Interface mutations in a minibinder designed against ribosomal protein uL5

The target was uL5, a protein of the large ribosomal subunit of Aquifex aeolicus. The site lay across several β-strands and their adjoining loops and helical segments, where nonpolar patches alternated with acidic and basic side chains. The starting binder was a helical protein of 91 residues.

Target sequence: MSATETKYVPRLYKKYKEEVVPILQKKFNYKSPMQIPRLQKIVVNMGVGEAVQDIRQLERAVEDLRAITGQQPVITRARKSEAGFKLRKGMPIGCKVTLRKERMWDFLDKLISVALPRVKDFKGLSPRSFDGRGNYAFGIAEQIVFPEIDYDKVDRIRGMDIIINTTAETDEEAFWLLSLLGLPIRSM

Starting binder sequence: GETLYDILRRNRRDPDRFAREGVRYIEEHYGLEEEDRALLFWRFRRLLRSPRLMARFERARRRSKERMSPEEFERADDNIFIMFLMRMGHQ

Structure prediction before any mutation:
């Protein structure tokens, strides 16, 4: 936080500190405040397999991500060229944005409060999409659920992956962290 | 040795086990950045749970196999798999 008296506090961060932390403390009986799970970052990734054939699809995905997140995406590229001339190292394969701090909290709030409610036939997020280390990932099939996307200017429906990294040591802790923040994960 | 495709074949009925073994395999053989771990876990599970995605994967793999010698394909098999996972859209 800067030395100025102007301080923006995301609504969902306030909920985390005031409501979620005390509940987690009681439920898991943490011995130190440092053990209490925190959100580290949210990564929004768009895989654009057709970029090989039409780079303009990648450019439009970058525009969509920039609009949705308020942050310039980075191009994701093939890491290793192996055994086939079709899989060149450095070939663009998509784009991603890594959100931290205030942008992370504001994006999560928008995801929960605006985007997910707009998902057609939404029945809740899968409780089985934790990675075994307290991180969670899922997909949004259509970028148009985000209000920053002008439906009339959409040339193509494209989806994205949302990856939420936490400091939780177990998936159960991460499940409670995210659920208490309002992420609509179904019960097991 | 064992390949990612071998791991898929033995875990066709268990998406959770496939994802755990697949991510571990990539970590051990190729290295894996922190943010990619959860993404790949989700994508391994989604691939096996979607007949449409599985069909697309099998077709892409078969086409690659037809364009290469057996020795070239053997060396490329894992990378073809990994690249499909990293390029997957939702359509």
């Amino acid at each position: 936080m800067s030395a100025t008296e102007t301080k923006y506090v995301p609504r969902l961060y306030k909920k985390y500190k005031e409501e979620v932390v005390p509940i987690l403390q009681k439920k898991f009986n943490y011995k130190s405040p440092m053990q209490i799970p925190r959100l580290q970052k949210i990564v929004v990734n768009m895989g654009v397999g057709e970029a090989v054939q039409d780079i303009r699809q990648l450019e439009r995905a970058v525009e969509d991500l920039r609009a949705i997140t308020g942050q310039q995406p980075v191009i994701t590229r093939a890491r290793k060229s192996e055994a086939g001339f079709k899989l060149r190292k450095g070939m663009p394969i998509g784009c991603k944005v890594t959100l931290r701090k205030e942008r992370m909290w504001d994006f999560l709030d928008k995801l929960i409060s605006v985007a997910l409610p707009r998902v057609k036939d939404f029945k809740g997020l899968s409780p089985r999409s934790f990675d075994g280390r307290g991180n969670y990932a899922f997909g949004i099939a259509e970028q148009i659920v985000f209000p920053e996307i002008d439906y009339d200017k959409v040339d193509r429906i494209r989806g994205m992956d949302i990856i939420i990294n936490t400091t939780a040591e177990t998936d159960e802790e991460a499940f409670w962290l995210l659920s208490l923040l309002g992420l609509p994960i179904r019960s097991m | 040795g064992e390949t990612l495709y071998d791991i898929l074949r033995r875990n066709r009925r268990d998406p959770d086990r496939f994802a755990r073994e697949g991510v571990r395999y990539i970590e051990e053989h190729y290295g894996l950045e922190e943010e990619d771990r959860a993404l790949l876990f989700w994508r391994f599970r989604r691939l096996l749970r979607s007949p449409r995605l599985m069909a697309r994967f099998e077709r892409a793999r078969r086409r690659s196999k037809e364009r290469m010698s057996p020795e070239e394909f053997e060396r490329a098999d894992d990378n073809i798999f990994i690249m499909f996972l990293m390029r997957m859209g939702h359509q």

Initially, the binder's third helix ran along target residues including Asp131, Ala137 and Asp161, while its fifth helix reached the target's Gly49 and Ile93. Each variant was made from, and compared with, the best design so far. All complexes were modelled, and the binding outcomes were predicted from those models rather than measured.

1. The first variant changed binder arginine 87 to methionine. In the fifth helix, the arginine had rested against target Gly49 and Ile93 and hydrogen-bonded to the glycine's backbone. The variant was predicted to bind more tightly, and the mutation was kept. Met87 retained both neighbours, formed a backbone-to-backbone hydrogen bond with Gly49, and added target Phe85 and Leu87. Other binder residues gained contacts with target Glu82 and Phe85. A flexible, uncharged side chain probably suited this hydrophobic cluster better than a guanidinium group, which is costly to shield from water.

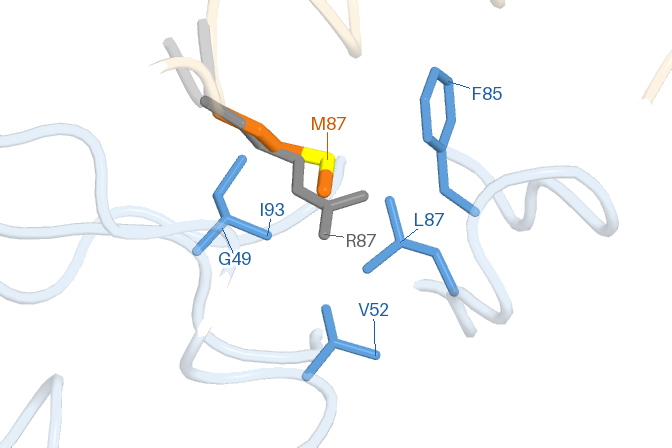
Binder arginine 87 (gray) to methionine (orange), with target Gly49, Val52, Phe85, Leu87 and Ile93 in blue. Throughout, dashed lines are the polar contacts of just the one model drawn; the text follows the consensus of the predictions, so the two can differ.

2. In the same helix, mutating isoleucine 80 to valine shortened a side chain that touched target Glu82 and Phe85. Predicted binding was essentially unchanged, and isoleucine stayed. Valine reached both residues, suggesting that the extra carbon contributed little.

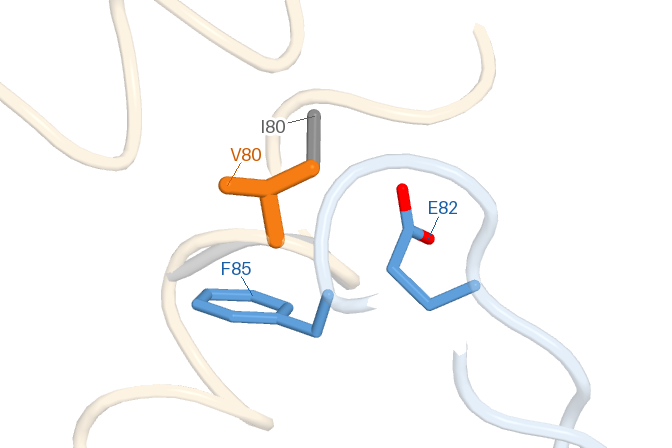
Isoleucine 80 to valine, beside target Glu82 and Phe85.

3. The mutation of phenylalanine 41 to histidine replaced a third-helix ring lying against target Phe130 and Asp131. This variant was superior by the score and became the best design so far. His41 stayed against Asp131 and hydrogen-bonded to the backbone of Phe130. A polar ring may have been a better neighbour for the carboxylate; the hydrogen bond came and went in later models, making it a less certain explanation.

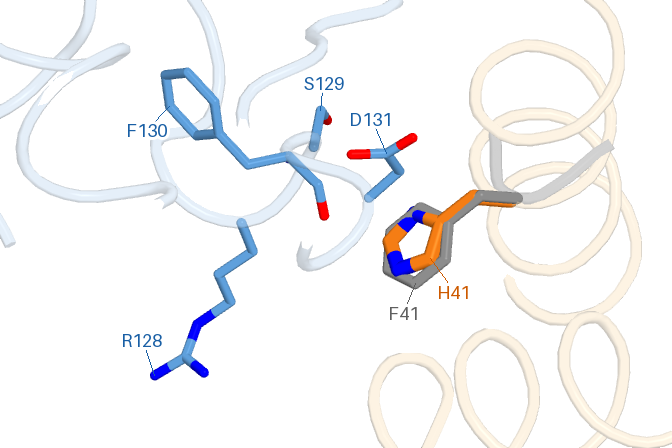
Phenylalanine 41 to histidine, with target Arg128, Ser129, Phe130 and Asp131.

4. In the binder's fourth helix, serine 64, which only grazed target Gly84, was changed to alanine. The two designs were comparable by the score, so serine remained. Alanine settled against Gly84, but this small contact, accompanied by gains and losses elsewhere, apparently offered no net advantage.

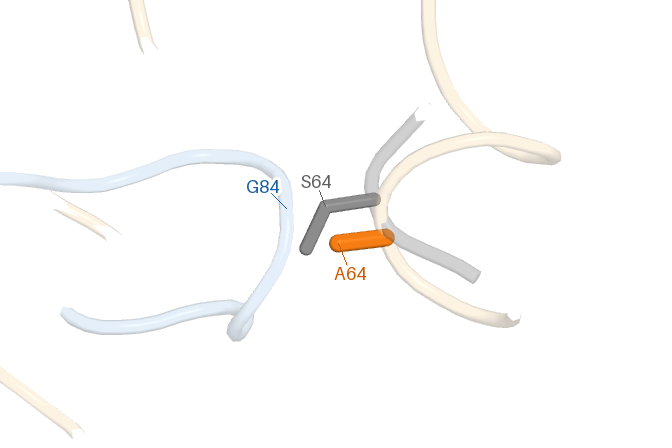
Serine 64 to alanine, next to target Gly84.

5. Changing tryptophan 42 to leucine altered the middle of the third helix, where the indole had covered target Ala137, Phe138, Gly139 and Asp161 and hydrogen-bonded to the aspartate. The mutation was predicted to improve binding and was carried forward with Met87 and His41. Leucine gave up that bond and the Gly139 contact but kept the other packing, while binder Arg43 gained a hydrogen bond to target Asn45. The smaller side chain may have let the helix sit more comfortably against the strands.

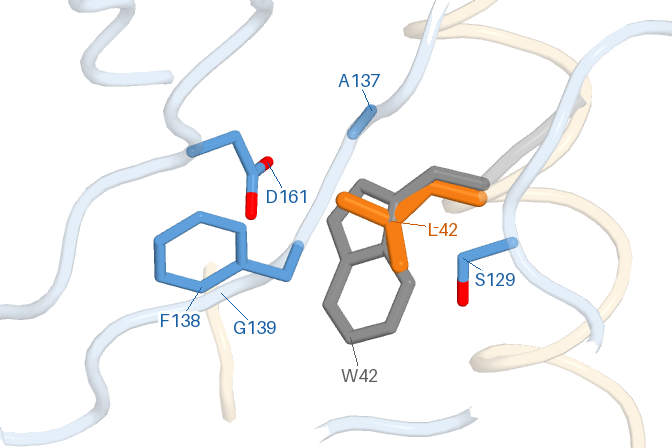
Tryptophan 42 to leucine, among target Ala137, Phe138, Gly139 and Asp161.

6. Binder serine 64, by now hydrogen-bonded to the backbone of target Gly84, was mutated to phenylalanine. No appreciable change in binding was predicted, and the mutation was not adopted. The ring lay against target Gly84 and Phe85, but the hydrogen bond disappeared and binder Ala60 and Phe84 lost touch with Phe85. One set of contacts seemed to have replaced another.

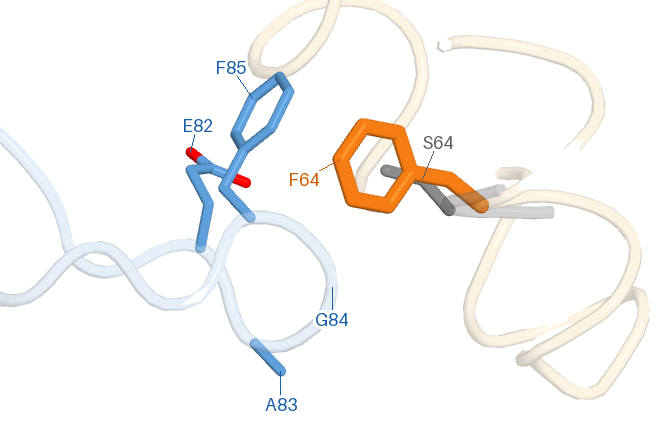
Serine 64 to phenylalanine, with target Glu82, Ala83, Gly84 and Phe85.

7. The mutation of methionine 83 to isoleucine put a branched side chain at a fifth-helix position touching target Ala78 and Phe85. By the score, the variant was level with the best design so far, which was retained. Isoleucine contacted target Glu82, Phe85 and Leu87, while binder Met87 lost contact with that leucine. Packing appeared to have been redistributed without net gain.

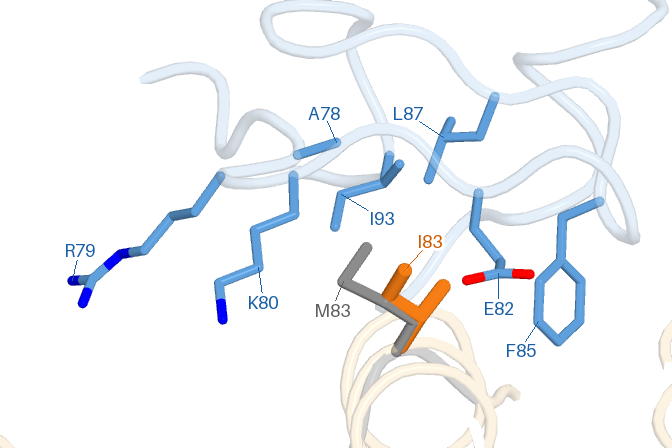
Methionine 83 to isoleucine, near target Ala78, Glu82, Phe85 and Leu87.

8. Changing binder serine 64 to arginine placed a long, charged side chain where serine had bonded to the backbone of target Gly84. The variant was predicted to bind about equally well and was set aside. Arginine preserved a hydrogen bond to that backbone and leaned on target Gly84 and Phe85. The tolerance of alanine, phenylalanine and arginine suggested a permissive position at the interface rim.

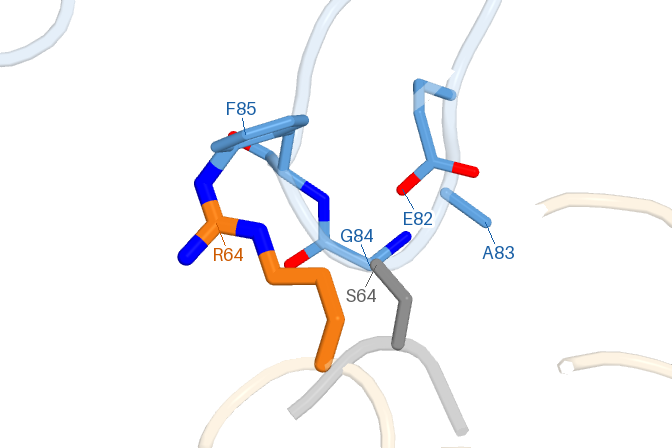
Serine 64 to arginine, alongside target Glu82, Ala83, Gly84 and Phe85.

9. In the binder's terminal loop, histidine 90 was mutated to tyrosine. The histidine had touched target Gly139, Ala141 and Gly159 and hydrogen-bonded to Asp161 and the backbone of Met160. Weaker binding was predicted, so histidine was kept. Tyrosine maintained the packing and added target Ile140, but made neither hydrogen bond, and binder Arg43 lost its bond to target Asn45. The larger ring may have disturbed the neighbouring polar contacts.

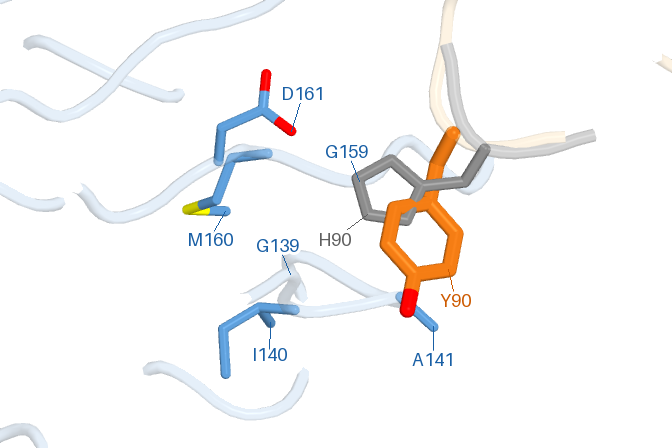
Histidine 90 to tyrosine, with target Gly139, Ile140, Ala141, Gly159, Met160 and Asp161.

10. The mutation of glutamate 35 to tyrosine replaced a third-helix residue that formed salt bridges with target Lys41 and Lys96 and touched Val43. The variant was inferior by the score and was discarded. Tyrosine instead lay against target Arg79 and hydrogen-bonded to it, while binder His90 lost its bond to target Asp161. A neutral ring probably could not substitute for a carboxylate paired with two lysines.

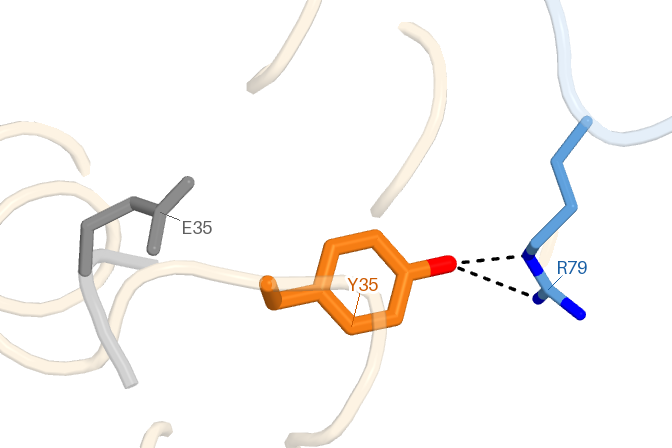
Glutamate 35 to tyrosine near target Arg79, with the previous binder superimposed on the new pose.

11. Binder histidine 90, the hydrogen-bonding partner of target Met160 and Asp161, was next changed to phenylalanine. This mutation was predicted to impair binding and was not kept. Like tyrosine, phenylalanine touched target Gly139, Ile140, Ala141 and Gly159 without forming either bond, and the link from binder Arg43 to target Asn45 again disappeared. The resemblance pointed to the six-membered ring, rather than tyrosine's hydroxyl, as the likely difficulty.

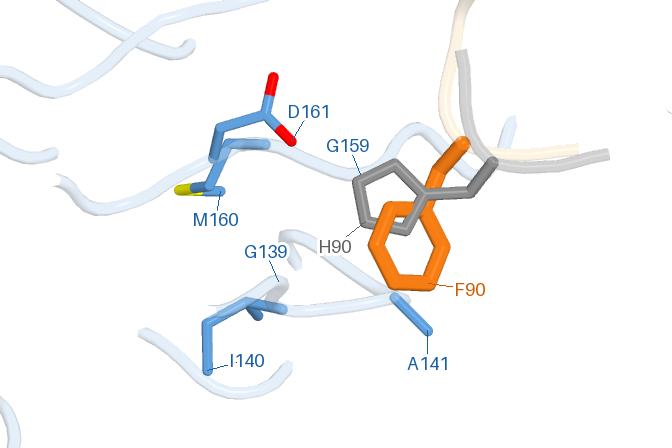
Histidine 90 to phenylalanine, beside target Gly139 to Ala141 and Gly159 to Asp161.

12. Mutating binder histidine 90 to proline introduced a compact, rigid residue where the histidine had bonded to target Met160 and Asp161. Predicted binding remained about the same, and histidine stayed. Proline also lacked both bonds, but fitted against target Gly139, Ile140, Ala141, Gly159 and Met160, and binder Arg43 kept its bond to target Asn45. Loss of the histidine's hydrogen bonds therefore seemed insufficient to explain the tyrosine and phenylalanine results; size and fit probably mattered too.

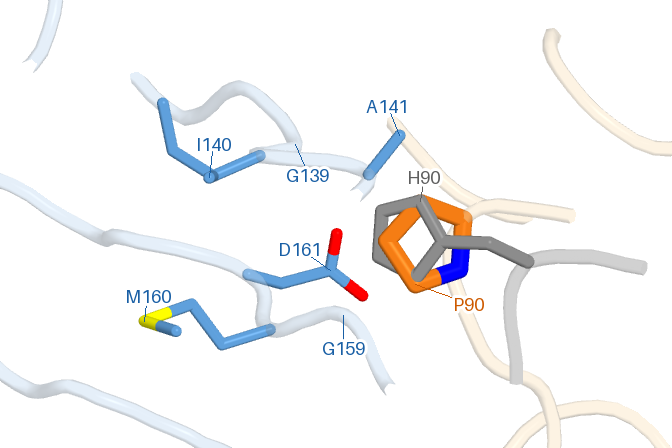
Histidine 90 to proline, among target Gly139, Ile140, Ala141, Gly159, Met160 and Asp161.

13. The adjacent binder residue, glycine 89, had only brushed target Gly47 and was changed to glutamate. The variant was predicted to bind more weakly and was dropped. Glutamate touched target Val48, hydrogen-bonded to the backbones of Gly49 and Glu50, and formed a salt bridge with Arg156. However, it also approached the negative charge of Glu50, and binder His90 lost its bonds to target Met160 and Asp161. Repulsion, or the loss of glycine's backbone freedom, may have outweighed the added contacts.

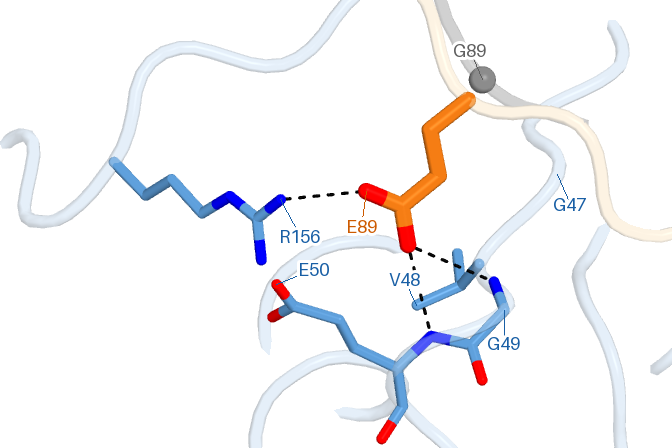
Glycine 89 to glutamate, with target Gly47, Val48, Gly49, Glu50 and Arg156.

14. Changing binder leucine 42 to phenylalanine returned an aromatic ring to the position facing target Ala137, Phe138 and Asp161. By the score this variant was inferior, and leucine remained. The ring exchanged Asp161 for target Gly139, while binder Arg43 lost its bond to target Asn45 and binder Arg46 its salt bridge with Asp161. Together with the tryptophan comparison, this suggested that bulk here interfered with nearby polar pairs.

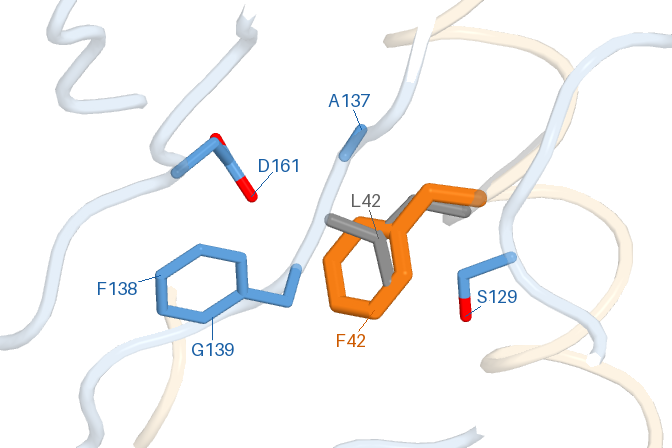
Leucine 42 to phenylalanine, near target Ala137, Phe138, Gly139 and Asp161.

15. The mutation of binder arginine 43 to asparagine replaced a hydrogen-bond partner of target Asn45 that also formed a salt bridge with target Asp161. The variant was predicted to bind far more weakly and was rejected. Asparagine made no persistent contact with the target, and binder Leu42 no longer touched Asp161. The short, neutral amide presumably lacked both the reach and the charge to link the two target residues.

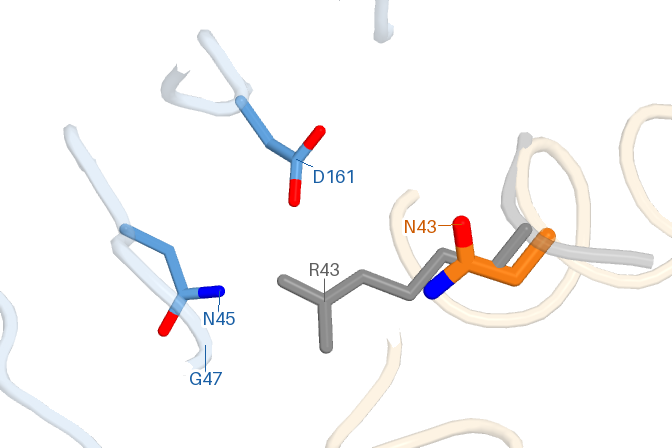
Arginine 43 to asparagine, with target Asn45, Gly47 and Asp161.

16. Also in the third helix, arginine 37 was mutated to tryptophan. The arginine had formed a salt bridge with target Asp131, hydrogen-bonded to its backbone, and lain against the like-charged target Arg133. The mutation was predicted to impair binding severely, so arginine was retained. Tryptophan preserved the packing and backbone bond but not the salt bridge, and the helix lost contacts with target Val43, Asn45 and Asn135. Because that salt bridge also vanished in variants 8 and 12 without a predicted penalty, wider disruption by the indole probably contributed.

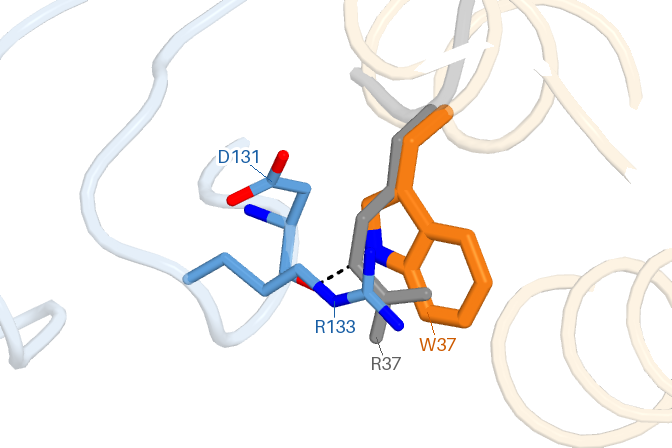
Arginine 37 to tryptophan, beside target Asp131 and Arg133.

17. In the binder's second helix, changing glutamate 27 to glutamine neutralized a salt-bridge partner of target Arg133. Binding was predicted to be little affected, and glutamate stayed. Glutamine made only glancing contact with the arginine, suggesting that the original pair added little, as is common for salt bridges exposed to water.

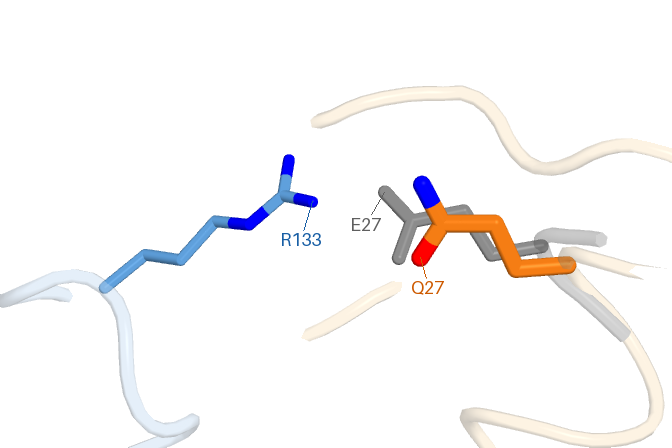
Glutamate 27 to glutamine, next to target Arg133.

18. Near the start of the third helix, glutamate 34, in marginal contact with target Gln40, Lys41 and Asn165, was mutated to glycine. The variant was roughly equivalent by the score and was not adopted. Glycine kept only a faint contact with Asn165, consistent with the original side chain having done little at the interface.

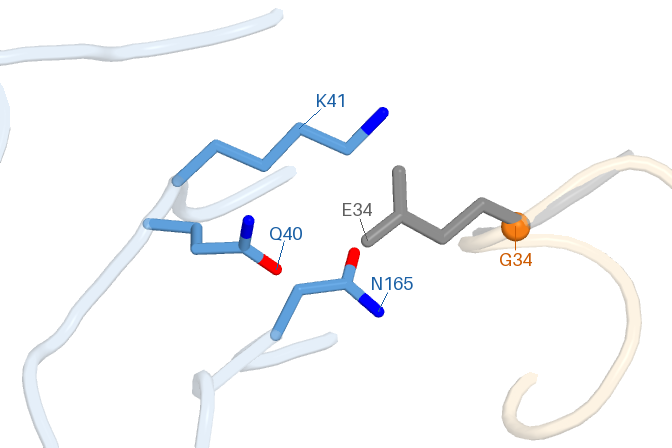
Glutamate 34 to glycine, with target Gln40, Lys41 and Asn165.

The best design overall was variant 5, which combined arginine 87 to methionine, phenylalanine 41 to histidine and tryptophan 42 to leucine. It was far superior to the starting design by the score, and its interface was predicted with confidence.

Final binder sequence: GETLYDILRRNRRDPDRFAREGVRYIEEHYGLEEEDRALLHLRFRRLLRSPRLMARFERARRRSKERMSPEEFERADDNIFIMFLMMMGHQ

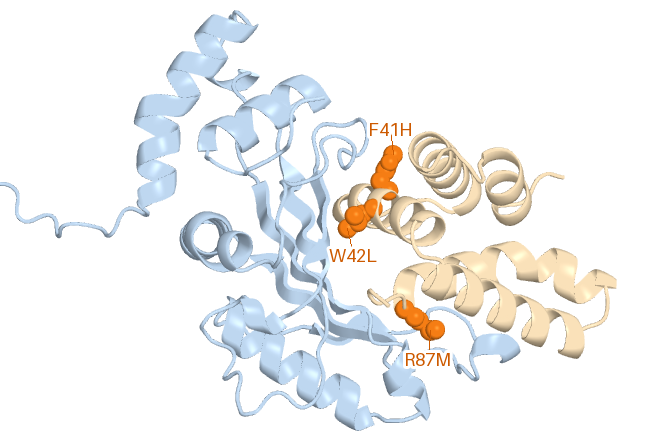
The final complex, with the target in pale blue, the binder in pale orange and the side chains differing from the start as orange spheres.

Taken together, the predictions favored a third helix that matched the target's charges: arginine at binder position 43 for target Asn45 and Asp161, arginine at 37 for target Asp131, and an acidic residue at 35 for target Lys41 and Lys96. Replacing either arginine carried the largest predicted costs. Within that helix, the models preferred a polar ring at 41 and a medium-sized aliphatic side chain at 42. In the fifth helix, they favored methionine at 87 against the target's hydrophobic Phe85, Leu87 and Ile93, and in the terminal loop, glycine at 89 and histidine or proline at 90.

Binder positions 27, 34, 64, 80 and 83 tolerated the substitutions tried without predicted benefit. The predictions argued against bulky aromatics at 35, 37, 42 and 90, a short neutral residue at 43, arginine at 87 and glutamate at 89. Additional contacts alone did not ensure tighter predicted binding, which appeared to depend more on side chains that fitted without disturbing the polar network around target Asn45 and Asp161.